The starting design is an antibody Fv modelled against a PilZ domain-containing protein from Cyanophyceae.

Target: MYQDQHPEGKRARTRHLVPVGVSVSLTLPTKKSVFVNLRDVSVQGACILRQGNLDVQEDDTVFFEAHNYDAGSKVTLRSKVCWVRNTGFNTYVGLSFVNASLSQDALTRLVA

Starting design: VH: QVQLVQSGAEVKKPGASVKVSCKASGYTFTSGAINWVRQAPRQGLEWMGMIISKNGDTRYAQKFKDRVTMTRDTSTSTVYMELSSLRSEDTAVYYCARRGFTKSGKSKEYWGQGTLVTVSS VL: DIVMTQTPLSLSVTPGQPASISCRSSESLQKITGLASVYWYLHKPGQPPQLLIYLASKRASGVPDRFSGSGSGTDFTLKISRVEAEDVGVYYCMQRSYESPTFGGGTKVEIK

The two are predicted to dock like this:
Amino acid sequence: MYQDQHPEGKRARTRHLVPVGVSVSLTLPTKKSVFVNLRDVSVQGACILRQGNLDVQEDDTVFFEAHNYDAGSKVTLRSKVCWVRNTGFNTYVGLSFVNASLSQDALTRLVA
Amino acid sequence: QVQLVQSGAEVKKPGASVKVSCKASGYTFTSGAINWVRQAPRQGLEWMGMIISKNGDTRYAQKFKDRVTMTRDTSTSTVYMELSSLRSEDTAVYYCARRGFTKSGKSKEYWGQGTLVTVSS
Amino acid sequence: DIVMTQTPLSLSVTPGQPASISCRSSESLQKITGLASVYWYLHKPGQPPQLLIYLASKRASGVPDRFSGSGSGTDFTLKISRVEAEDVGVYYCMQRSYESPTFGGGTKVEIK
């Protein structure tokens, strides 16, 4: 399988960065809140990424919070951890929003 | 009606500092952020940084981070951009801008009228 | 910083004819929800910049429907279906997917 995200600069690479003015965090079952990078988001859920360890496991309930300070929008959604993948350097987490979803307008305002 | 009104033009010598004000009206000042963008003569637009009006937190472009300071005064709904150690290449029109959305969900931006800062010996 | 390269540098257009402006980013821009954080501005002499397009393809409030944006990855395009006299000015693309927003170098549009 061909990889093109190496830091050595062999090919163009995709960065997982939060736009300026946008903050994303998870509140864990321990009640600790940690900042995370948003990899993808939809009306139904999100995929997040954090360097190092993230103390969550499948079926945990967490709170997903995203705040676009520049646009003045904020969303907080109870979420279920659907999967966790640790690659050694990074932890990826798939979330499904519980009992609520993002409207397309809310989603657009979040990432604008 | 949302409005951003900037302070007037300034002439400065190299090595001096300039402080440009941007007074906001027509919306809840603490609900968002103010961005600063400049344009030097015959050059393109350049983002300088932003300040969150509620708490004063800032983000600066790397080019300016050692020379720019943004502050705000919530009692007067005013933000300030101060640029120090001025050089001739800092001659530019400086704009403040606010981003937001209409009720229909479309993006809307409000810009100040611009402030010309001239740096000359 | 991400470099945004615009082509052409200038454009002379007969009134009523289409115009197309390209913008290429130095790195692939992260798409959140399929929405690239690419923006298009018009800067007319004596006026502040005016937002035309946000998130690559969405028209800002009050922008005529003759303006449209498209693109993904590293390649983005602004199209004006029928250029009018009021469209004269310098057009800039901008990316906001990374910590510091960066503008392209500009494309001057004139009526011939």

All structures are computer-generated, and the binding effects are predicted from them rather than measured. Numbering is sequential along each chain. Binder residues carry VH or VL, and unprefixed residues belong to the target.

VH N35, VH R99 and VL R96 make polar contacts with D70 in a target loop. VH W47, VH M50, VH R59 and VL P101 gather around V20, while VH F101 and VL L55 lie near the target's C-terminus. Each step is compared with the parent, the best design so far.

## Step 1

What does VH N35T/VL R96G do?

Result: The pair is expected to reduce affinity. In the parent, VH N35 hydrogen-bonds to D70 and VL R96 forms a salt bridge with it. The variant has no reliable model, but depriving that carboxylate of partners is a plausible cause.

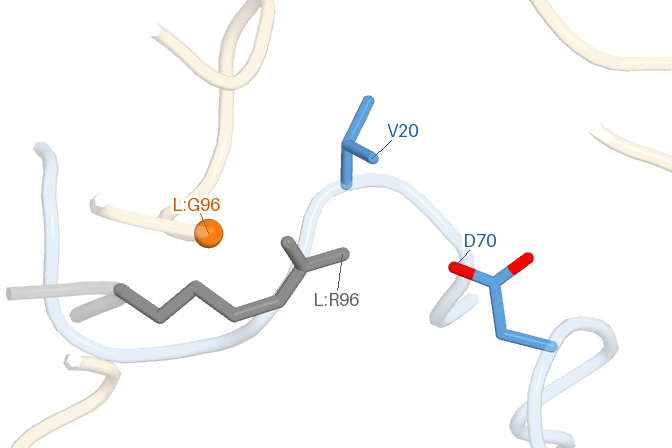
VL R96G near V20 and D70, with the old side chain gray, the new one orange and target residues blue. The close-ups each come from a single predicted structure, whose polar contacts are dashed; a bond that most other predictions lack is treated as absent in the text.

## Step 2

How does VH R99A/VL Y98W fare?

Result: A predicted loss. Alanine cannot keep the salt bridge from VH R99 to D70, and tryptophan enlarges a ring that rested against R15. The variant's placement is uncertain, and this step cannot separate the mutations.

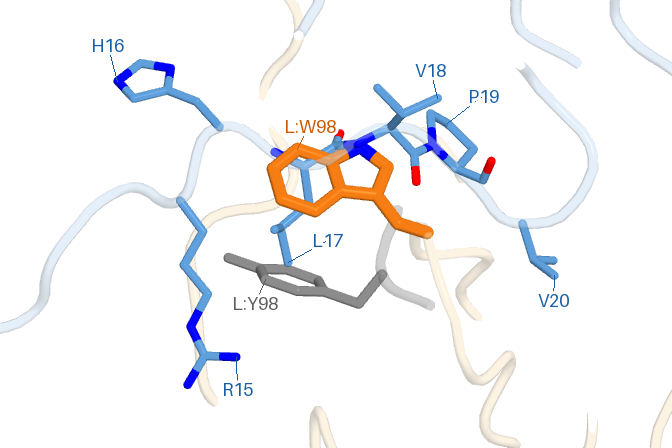
VL Y98W, laid onto the parent's pose, beside target residues R15 to V20.

## Step 3

What follows from VL L55Y?

Result: Affinity is expected to fall. The CDR-L2 leucine sits against V111 and A112. A longer, more rigid tyrosine may not fit there, though no dependable structure is available to confirm this.

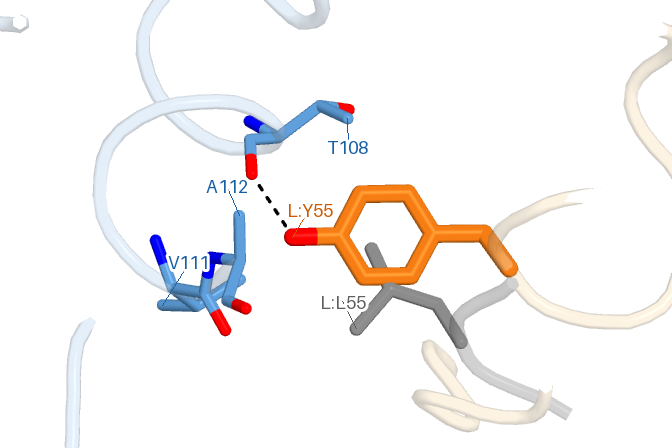
VL L55Y with T108, V111 and A112.

## Step 4

How does VH G32Y affect binding?

Result: It is expected to enhance affinity, and the variant becomes the parent. Glycine only grazes Y69, whereas tyrosine rests on G72. Nearby in CDR-H1, VH S31 gains a backbone hydrogen bond to H67 and VH A33 packs against Y69. This closer fit seems to outweigh the contacts lost between VH W47 and V20 and between VL L55 and V111.

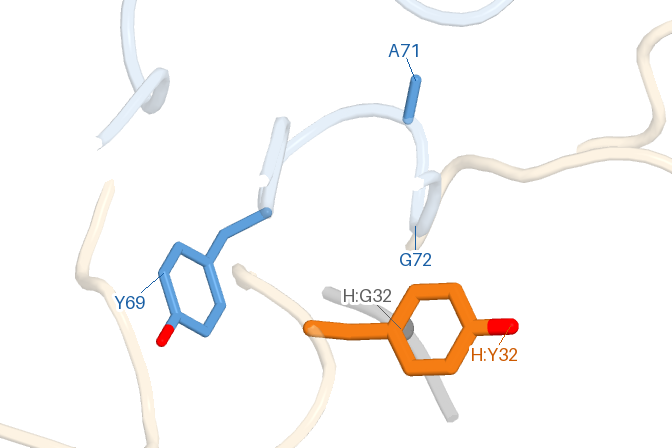
VH G32Y with Y69, A71 and G72.

## Step 5

What happens with VH F101N?

Result: A large predicted loss. The CDR-H3 phenylalanine spans A71, R109 and A112, while asparagine reaches only R109. A small polar amide probably cannot replace the ring's broad nonpolar surface, even though VH Y32 picks up A71.

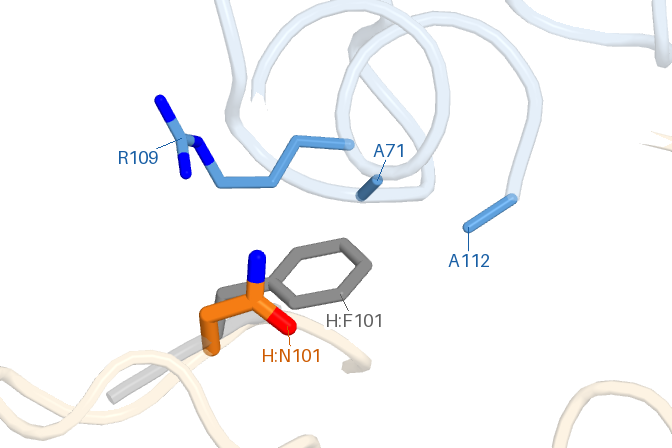
VH F101N with A71, R109 and A112.

## Step 6

What does VL R96K do?

Result: A predicted gain, so the mutation is carried forward. Lysine keeps the salt bridge to D70, packs against V20, D70 and A112, and hydrogen-bonds to the backbones of V20 and A112. Its compact charged tip may suit this space better than arginine's broad one. VH Y32 also gains contact with A71, and VL L35 with T108.

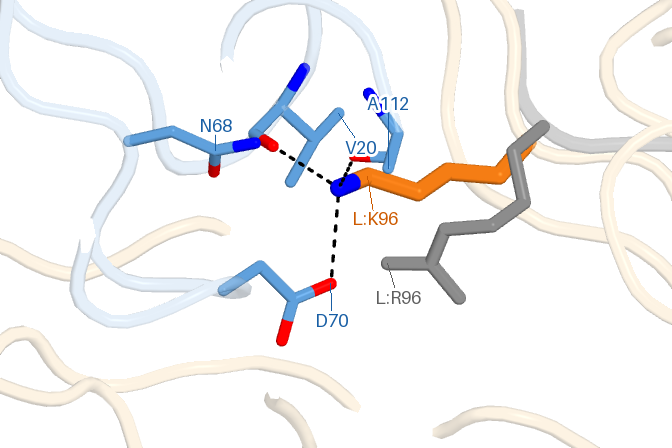
VL R96K with V20, N68, D70 and A112.

## Step 7

How does VL T33G/S37L fare?

Result: Together they are expected to enhance affinity, and both join the parent. VL G33 trades threonine's contact with L107 for a backbone hydrogen bond to D40. VL L37 meets P19, where serine only brushed V111. VL L35 shifts from T108 to V111, VL I32 leaves V41, and VH F101 gains T108. CDR-L1 appears to settle differently, but neither mutation can be credited alone.

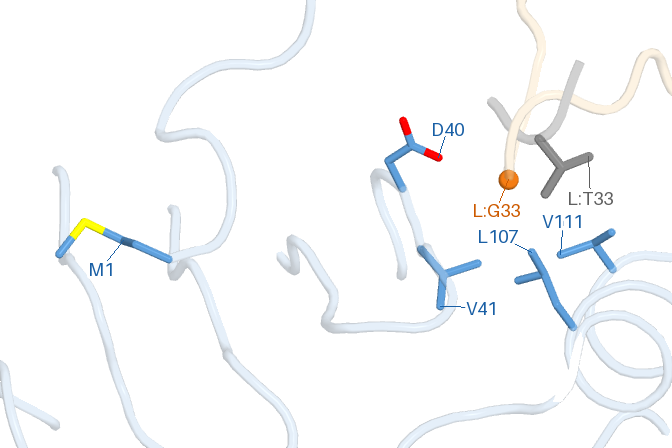
VL T33G with D40, V41, L107 and V111.

## Step 8

What follows from VH R59K?

Result: Predicted affinity is essentially unchanged, and the parent stays. Both side chains lie against V20, presumably because each offers a similar hydrocarbon stem.

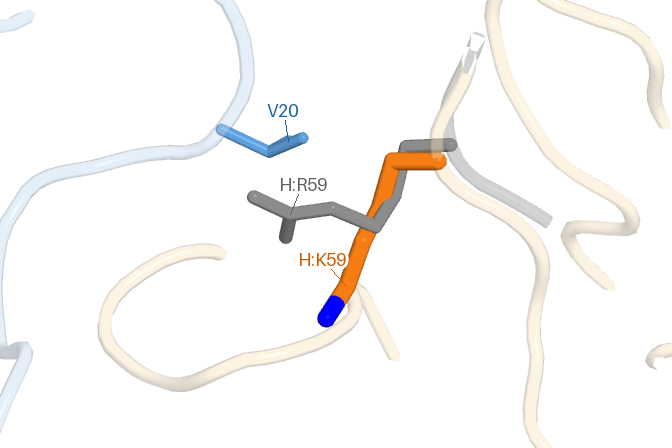
VH R59K beside V20.

## Step 9

How does VH M50N affect binding?

Result: No clear change is predicted, so methionine remains. It covers V20, G21 and D70, while asparagine just skims V20 and G21. VH R59 and VL K96 also lose packing with V20, and VH F101 with T108. A new backbone-to-backbone hydrogen bond between VH G100 and D70 may compensate.

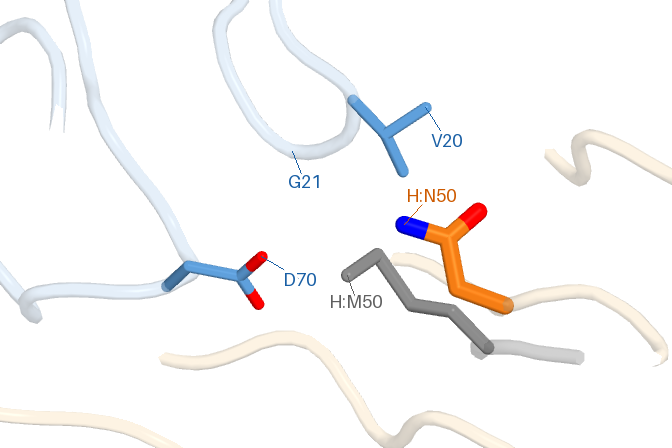
VH M50N with V20, G21 and D70.

## Step 10

What happens with VH S31E?

Result: The mutation is predicted to be neutral and is not kept. The hydrogen bond to H67 uses the binder's backbone, which glutamate supplies just as serine does.

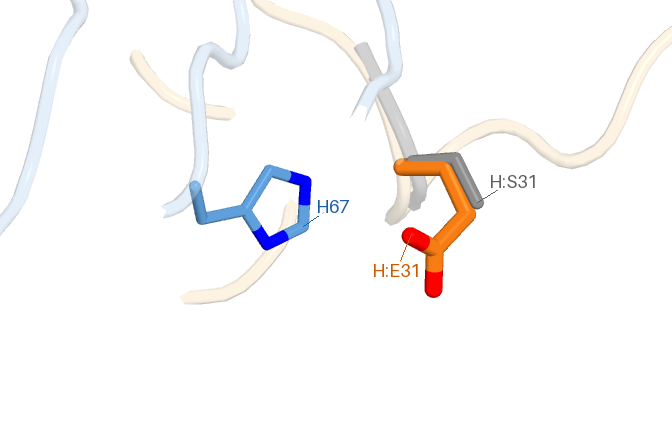
VH S31E beside H67.

## Step 11

What does VH A33V/I52L do?

Result: This combination is expected to reduce affinity. Both positions keep their contacts with Y69, and valine adds one with D70. However, VH S31 loses its bond to H67, VH W47 leaves V20, and VH F101 leaves T108. The altered branching may nudge the surrounding interface out of place.

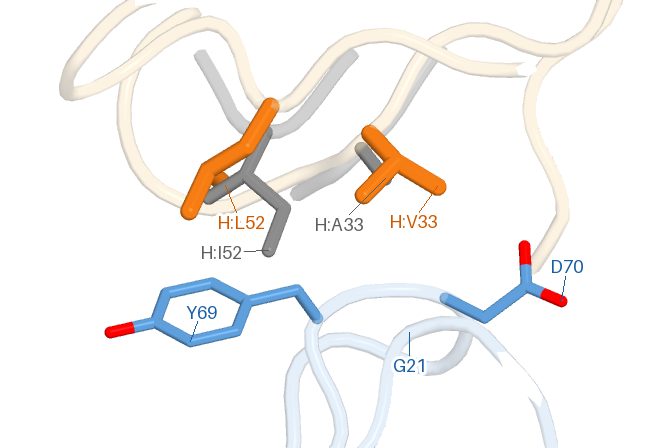
VH A33V/I52L with G21, Y69 and D70.

## Step 12

How does VL Q30Y fare?

Result: Expected affinity holds about level, and the parent stands. Glutamine touches L17, whereas tyrosine reaches H6 and R39 and hydrogen-bonds to the R39 backbone. The exchange appears roughly even.

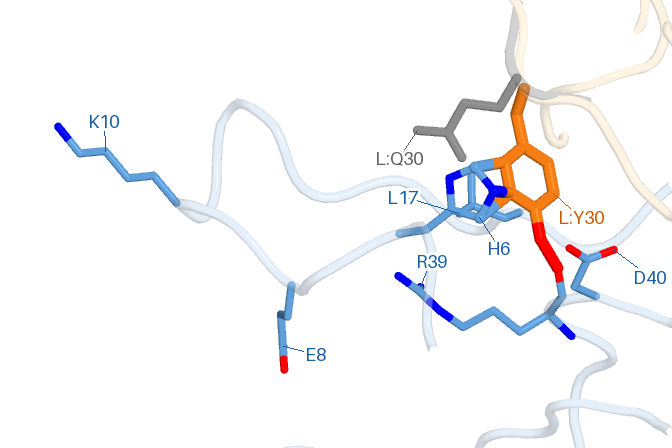
VL Q30Y with target residues including H6, L17 and R39.

## Step 13

What follows from VH R99Y/VL G33L?

Result: Affinity is expected to drop sharply. Tyrosine still touches D70 but cannot form the salt bridge. Leucine meets V41 and L107, but the backbone bond to D40 disappears. Packing is also lost between VH F101 and T108, VL L35 and V111, and VL K96 and V20. The missing polar interactions are a likely cause, with each mutation's share unknown.

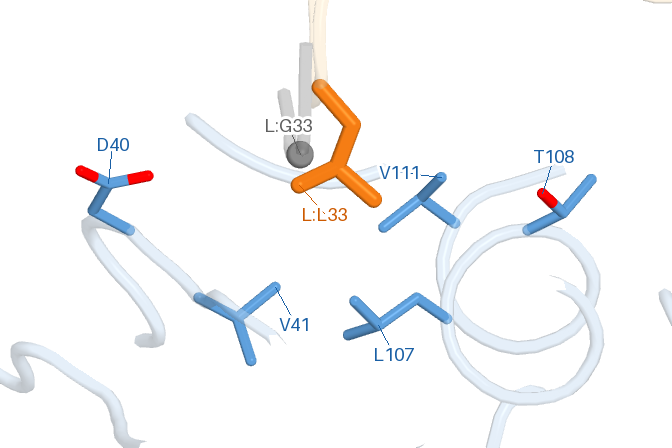
VL G33L with D40, V41, L107, T108 and V111.

## Step 14

How does VH S31D/Y32H affect binding?

Result: Neither a gain nor a loss is predicted, and the pair is set aside. VH D31 lacks the bond to H67, and histidine keeps G72 but not A71. VH K54 gains Y69 as VH F101 loses T108. These contacts do not fully explain the even outcome.

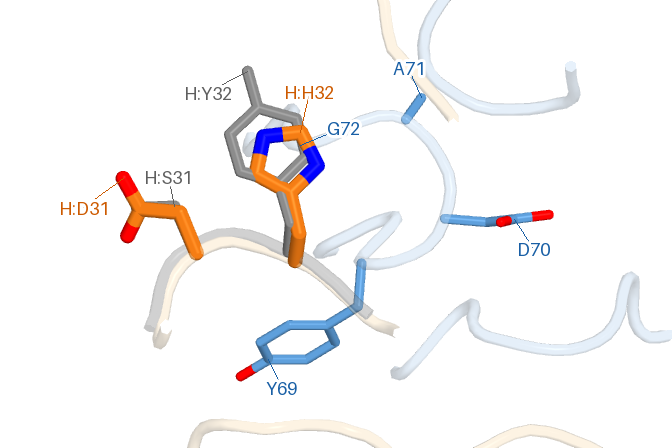
VH S31D/Y32H beside target residues Y69 to G72.

## Step 15

What happens with VL Y98W alone?

Result: Predicted affinity stays about the same, so tyrosine is retained. Either ring lies against L17, although VH W47 loses V20 in the variant. This points to VH R99A as the likelier cause of the loss in step 2, though that parent was different.

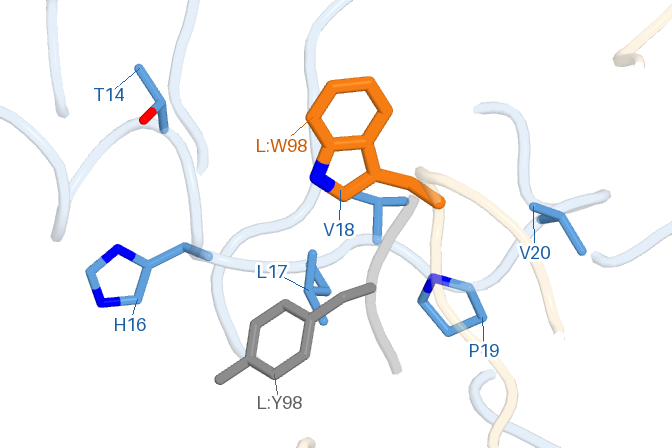
VL Y98W, with the parent laid onto the new pose, near H16, L17, P19 and V20.

## The resulting design

The best design is the one from step 7, carrying VH G32Y and VL T33G/S37L/R96K. Its interface is modelled with confidence, and it shows a large predicted gain over the start.

Final design: VH: QVQLVQSGAEVKKPGASVKVSCKASGYTFTSYAINWVRQAPRQGLEWMGMIISKNGDTRYAQKFKDRVTMTRDTSTSTVYMELSSLRSEDTAVYYCARRGFTKSGKSKEYWGQGTLVTVSS VL: DIVMTQTPLSLSVTPGQPASISCRSSESLQKIGGLALVYWYLHKPGQPPQLLIYLASKRASGVPDRFSGSGSGTDFTLKISRVEAEDVGVYYCMQKSYESPTFGGGTKVEIK

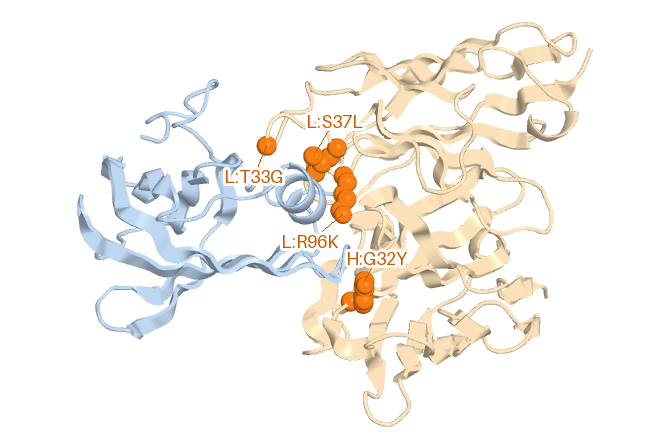
The whole complex, with the target pale blue, the binder pale orange and side chains that differ from the start as orange spheres.

## What the predictions favor

The predictions favor surrounding D70 with positive charge and hydrogen-bond donors: VH R99, VH N35, and lysine in preference to arginine at VL 96. They also favor a broad nonpolar side chain, phenylalanine, at VH 101 between A71 and the C-terminal helix, and a ring at VH 32 against G72. In CDR-L1, the preferred combination is VL G33, with its backbone at D40, and nonpolar VL L37 against P19.

VH 31, VH 50, VH 59, VL 30 and VL 98 tolerate the replacements tried, without predicted benefit. The models argue against a small polar residue at VH 101, tyrosine at VL 55, the VH A33V/I52L pair beside Y69, and combinations that take a positive charge away from D70.